# Side-chain substitutions in a minibinder against a Nostoc pentapeptide repeat protein

The binder covers a stretch of loops near the C-terminus of its target, a pentapeptide repeat-containing protein from Nostoc sp. This surface mixes hydrophobic side chains with charged residues and exposed backbone.

Target sequence: MDGEELRRRYAAGEINFSGLNLSGVNISGSEPMEDVFINIDLSGINLSGANLTDTILAGANLTDANLSNTNLTGANLGQCKLIRANLSGANLTKACLDVVKFMDSDMRGAEL

Starting binder: SEEEKREKAKEMLKDLVEDQTEERIKKVVKEIREMGISDVEIVVIQLEVANESGDERAYELLLKLIKVLRQ

Predicted starting complex, target first:
Amino acid sequence: MDGEELRRRYAAGEINFSGLNLSGVNISGSEPMEDVFINIDLSGINLSGANLTDTILAGANLTDANLSNTNLTGANLGQCKLIRANLSGANLTKACLDVVKFMDSDMRGAEL
Amino acid sequence: SEEEKREKAKEMLKDLVEDQTEERIKKVVKEIREMGISDVEIVVIQLEVANESGDERAYELLLKLIKVLRQ
């Protein structure tokens, strides 16, 4: 599944993307290296247990998202809203967290 | 006890919110690590501090801590 397909399915009302292998996928559509940040609404998305290694989530609204036990190694989460997001057990090694909003999020058991 | 260490670290992080120079951040991180508190737990504690206060400066410290912990 590529990023455009994921965005279409989410816009159509699909929430559950748990356990998927999305390694290297540009989920938000942002181009952070060119300072282009798309504030796509992914609030409430369930990505629990997904492989998100080297994904681009930059700029996304991930309010209330379930990111528990995800592999976010090397992912770009810059400027994301992670308000009330569940990041418990997530692997955030080398992830970009610049300008992230963490209000009321959960990071217990995560890796940095 | 581990609870006492955690509470001491929380107080140290609350104090750090008021003056967030890189030098002070590195010193406090070193001291908390020496108490045996993991890097992820430092982040969890600072997230608690920020959530409890709603203070934007406490969220700013959280981001700075993450950068320092990764050095």

The binder has 71 residues and meets the target with helices 3 and 4. Every residue cited here with a number above 71 belongs to the target, and all others to the binder. All structures and binding effects are computed, and none has been measured. Each round modifies the current lead, initially the starting binder, and is compared with it.

## 1. V40->I/R70->Q

The calculation strongly favors V40->I/R70->Q, which becomes the current lead. On helix 3, I40 packs against target A110 as valine did. On helix 4, the shorter, neutral Q70 keeps arginine's hydrogen bond to the A95 backbone but loses the one to L92. Meanwhile, L69 replaces V43 against target L112. These modest shifts do not explain so large a gain, and neither substitution can be credited alone.

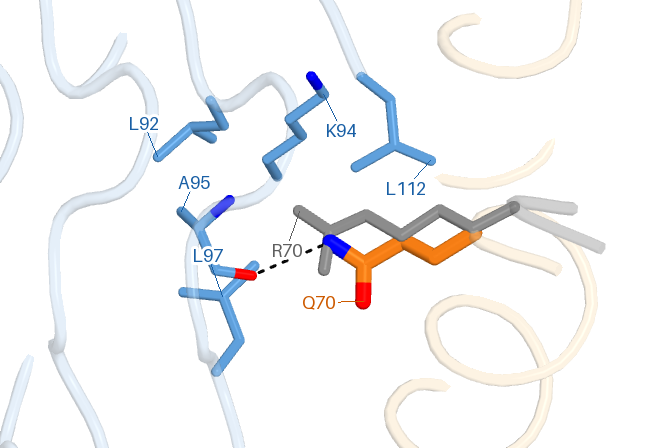
R70->Q near target L92, K94 and A95, with the old side chain gray, the new one orange and target residues blue. These views use one predicted model apiece and draw its polar contacts as dashes; the discussion ignores those that don't recur across predictions.

## 2. I32->L/V43->A

I32->L/V43->A gives a better predicted binder and is carried forward. Position 32, on helix 2, has no stable target contact with either residue. On helix 3, V43 packed against target M107, whereas A43 only grazes M107 and L112. I40 takes over L112 from L69, L47 shifts from F102 to D106, and N51 packs against D104. The smaller alanine may let helix 3 settle differently, although its effect is not isolated.

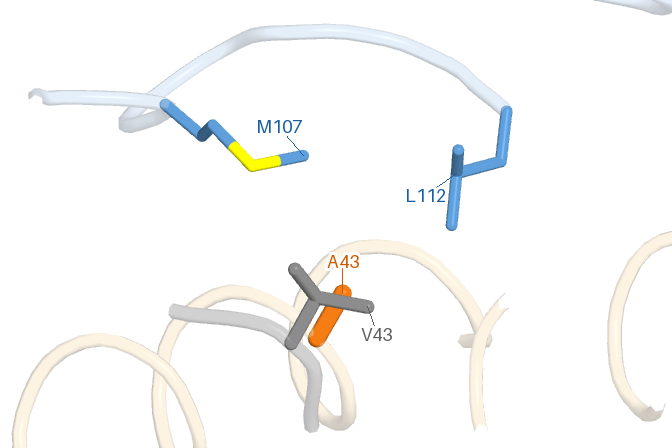
V43->A beside target M107 and L112.

## 3. L47->Y/Q70->M

L47->Y/Q70->M is predicted to be severely damaging, and the variant cannot be placed reliably on the target. In the current lead, L47 packs against D106 and M107, while Q70 hydrogen-bonds to the A95 backbone. Tyrosine may crowd the first site, and methionine cannot donate that bond. Either could be responsible.

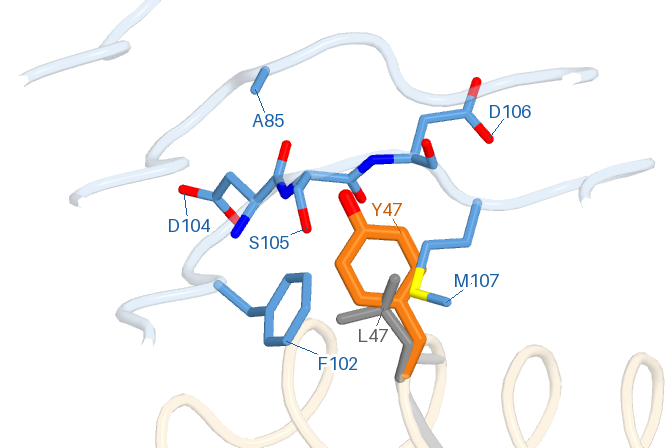
L47->Y overlaid on the earlier design's pose, near target F102, D106 and M107.

## 4. V44->L/L47->I

V44->L/L47->I scores far below the current lead. L44 keeps valine's contacts with target M107 and R108, but I47 holds only M107, giving up D106. One turn along helix 3, N51 loses its hydrogen bond to the S105 backbone. Isoleucine branches closer to the backbone than leucine and may fit less well, though the larger L44 could also displace the helix.

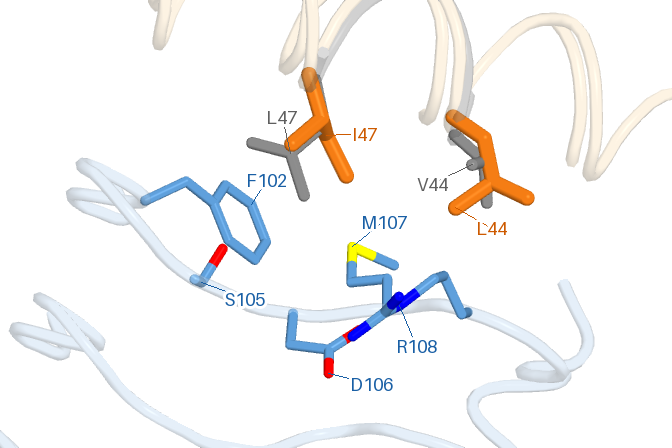
V44->L/L47->I facing target D106, M107 and R108.

## 5. L47->V/K67->N

The calculation strongly disfavors L47->V/K67->N and finds no dependable binding arrangement. Valine shortens the side chain that reached target D106 and M107. On helix 4, neutral asparagine cannot reproduce the salt bridge from K67 to target D98. Both losses are plausible causes.

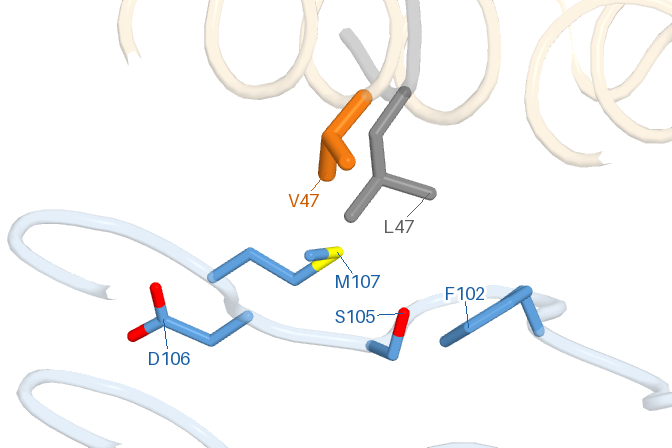
L47->V near target F102, D106 and M107.

## 6. D39->T/I66->R

D39->T/I66->R is a much poorer predicted binder whose position on the target is uncertain. In the current lead, D39 on helix 3 only brushes L112, while I66 on helix 4 rests against L97 and F102. Placing a long, charged arginine on that hydrophobic patch seems the likelier problem.

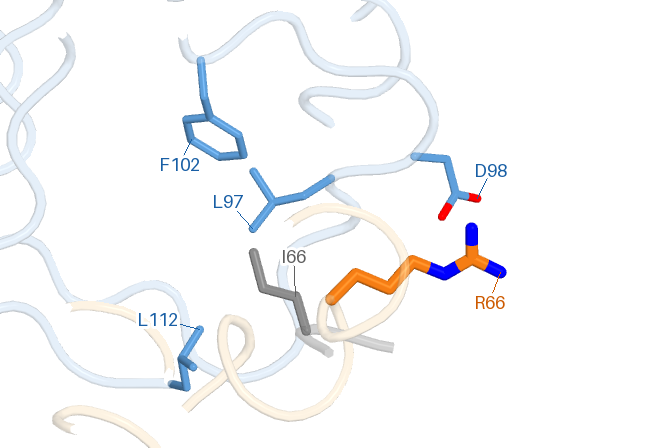
I66->R overlaid on the earlier design's pose, near target L97, D98 and F102.

## 7. I40->V/L63->F

I40->V/L63->F falls far below the current lead in the calculation and has no well-defined placement. I40 had packed against target A110 and L112, and L63, on helix 4, against V99 and F102. The starting binder docked with V40, which suggests, without proving, that the bulky ring at 63 is harder to accommodate.

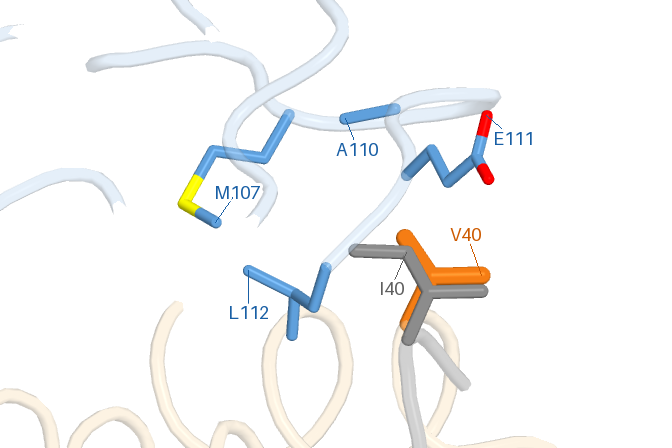
I40->V beside target A110 and L112.

## 8. N51->D

N51->D is predicted to be advantageous and becomes the current lead. N51 packed against target D104 and hydrogen-bonded to the backbone of D104 and S105. D51 keeps only the bond to D104 and brings a negative charge close to that acidic residue, so its own contacts do not explain the gain. The benefit may come from repacking: L47 moves from D106 back to F102 and L69 regains L112, although Y59 loses F102.

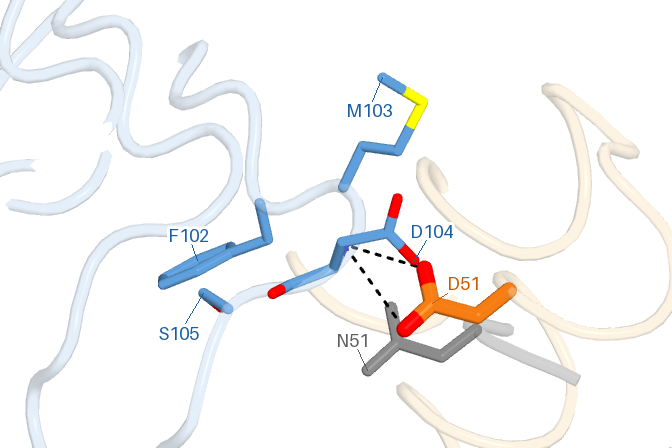
N51->D next to target D104 and S105.

## 9. L63->Q

L63->Q scores below the current lead. Glutamine still packs against target V99 and adds a hydrogen bond to the V100 backbone, but loses leucine's contact with F102. Along helix 4, L62 loses M107 and Q70 loses a bond it had regained to the L92 backbone. The new polar contact apparently does not repay the lost hydrophobic packing.

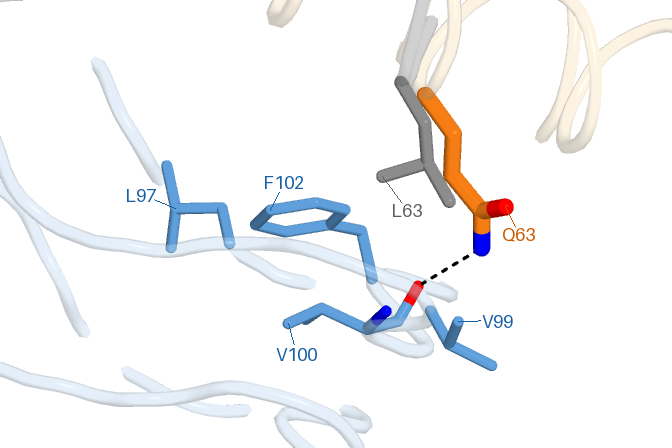
L63->Q among target V99, V100 and F102.

## 10. L62->G/L63->N

L62->G/L63->N is heavily disfavored by the calculation. Glycine removes the side chain that covered target F102 and M107, and may loosen helix 4. N63 trades packing on V99 and F102 for a hydrogen bond to the V100 backbone. I40 gains M107, while V44 loses R108. Withdrawing two leucines from F102 probably accounts for much of the drop.

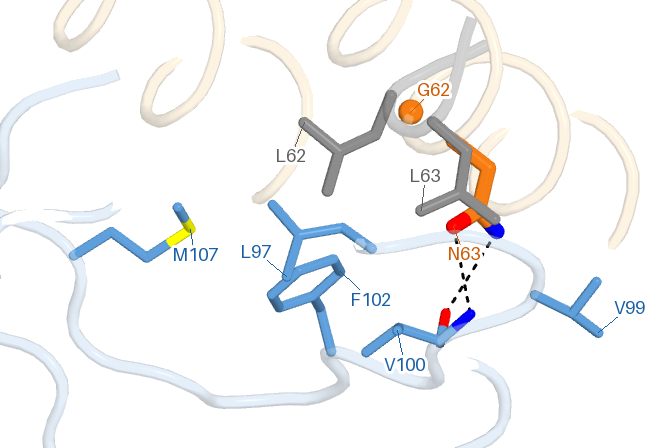
L62->G/L63->N near target V99, V100, F102 and M107.

## 11. S1->D/D15->E

S1->D/D15->E is predicted to be tolerated, scoring about level with the current lead, and is not kept. Neither the N-terminal residue nor position 15 on helix 1 makes lasting contact with the target, before or after, which fits the neutral result.

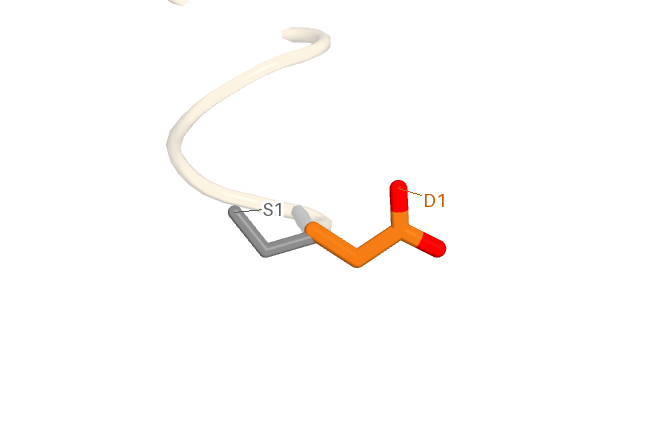
S1->D, with no target residue near enough to be drawn.

## 12. I66->Y

I66->Y makes a far poorer predicted binder. Tyrosine keeps target L97, reaches A95 and L112, and hydrogen-bonds to the backbone of L92 and A95, but abandons F102. L47 also loses F102, L62 loses M107 and Q70 loses its bond to L92, although Y59 gains F102. The long ring appears to win new contacts by disturbing its neighbors' fit.

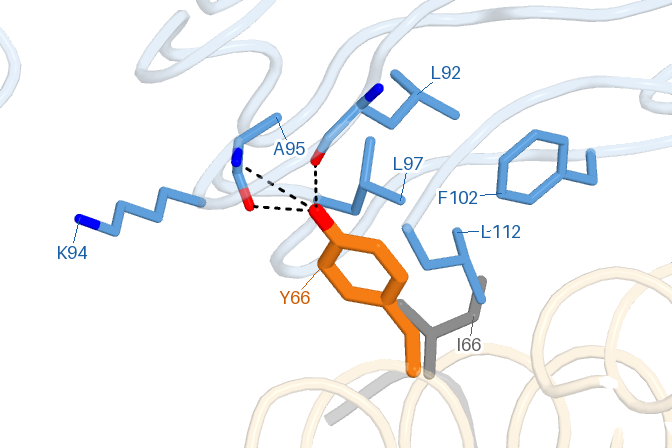
I66->Y among target L92, A95, L97, F102 and L112.

## 13. I40->S/D51->N

The calculation rates I40->S/D51->N about equal to the current lead, which stays in place. S40 exchanges packing on target A110 and L112 for a hydrogen bond to the L112 backbone. N51 recovers its S105 bond and D104 packing, the repacking of round 8 reverses, and Q70 loses its bond to L92. Since asparagine was the less favored residue in round 8, serine may be compensating, which suggests that position 40 need not be hydrophobic.

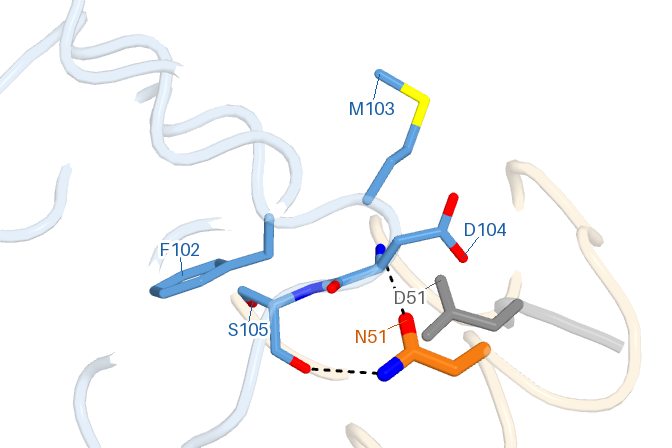
D51->N next to target D104 and S105.

## 14. L62->W/L69->F

A large predicted penalty follows L62->W/L69->F. W62 keeps target F102 and M107 and adds V100, while F69 stays on L112. I40 and A43 gain M107 and Y59 gains F102, but L63 loses both V99 and F102, and I66 loses F102. One or both rings probably push these helix 4 neighbors off the hydrophobic patch.

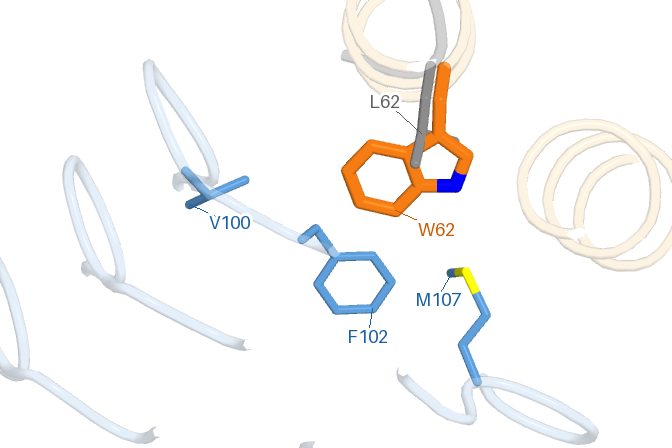
L62->W against target V100, F102 and M107.

## 15. A43->W

A43->W is predicted to be highly damaging, leaving no trustworthy model of the complex. Alanine made only glancing contact with target M107 and L112, but that need not imply spare room. Tryptophan is probably too large to fit between helix 3 and the target.

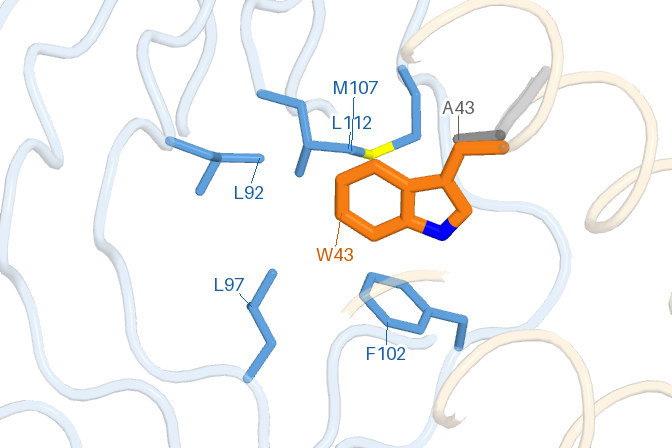
A43->W near target L97, F102, M107 and L112.

## 16. I66->A

I66->A scores far below the current lead, and its placement is unresolved. A methyl group is unlikely to bridge target L97 and F102 as isoleucine does. Together with round 12, this suggests that position 66 needs a hydrophobic side chain of intermediate size.

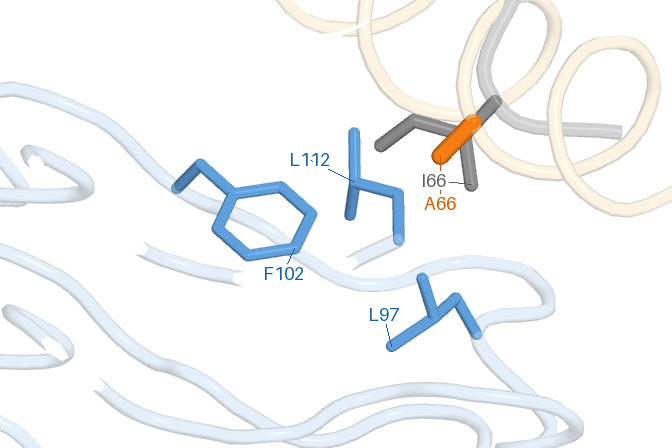
I66->A facing target L97 and F102.

## 17. D51->F

D51->F is strongly disfavored by the calculation. Phenylalanine packs against target D104 and removes the like-charge pairing, but forfeits the backbone hydrogen bond. I40 gains M107 as L62 loses it. Both aspartate and asparagine make that bond, so a small polar group seems to suit this site better than a ring.

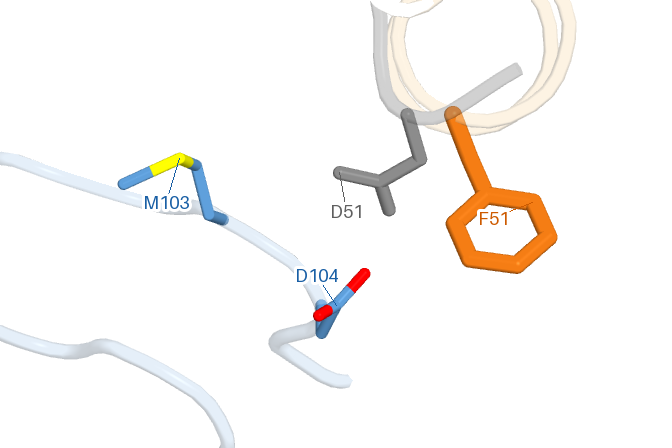
D51->F beside target M103 and D104.

## The final design and what the predictions favor

The best design is the lead from round 8, carrying I32->L/V40->I/V43->A/N51->D/R70->Q. It is a far better predicted binder than the start, and its interface is modelled with confidence.

Final binder: SEEEKREKAKEMLKDLVEDQTEERIKKVVKELREMGISDIEIAVIQLEVADESGDERAYELLLKLIKVLQQ

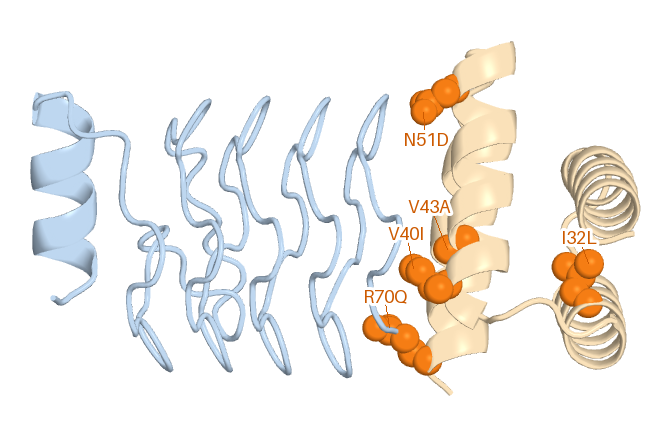
The final complex, with the target pale blue, the binder pale orange and side chains that differ from the start as orange spheres.

The predictions favor medium-sized aliphatic side chains around target F102: binder L47 and L62 also cover M107, L63 covers V99, and I66 covers L97. The evidence is most direct at 63 and 66, since 47 and 62 were changed only alongside other positions. V44 on M107 and R108, Y59 on M103, and L69 on L112 extend this packing. Position 43 is best kept small, while 40 appears to accept isoleucine or serine.

Around this hydrophobic center, the favored design uses polar residues: D51 bonds to the D104 backbone, Q70 to the backbone of L92 and A95, and K67 pairs with D98. The calculations argue against large rings at 43, 51 or 66, against shrinking 66, and against trading packing on F102 for a new hydrogen bond.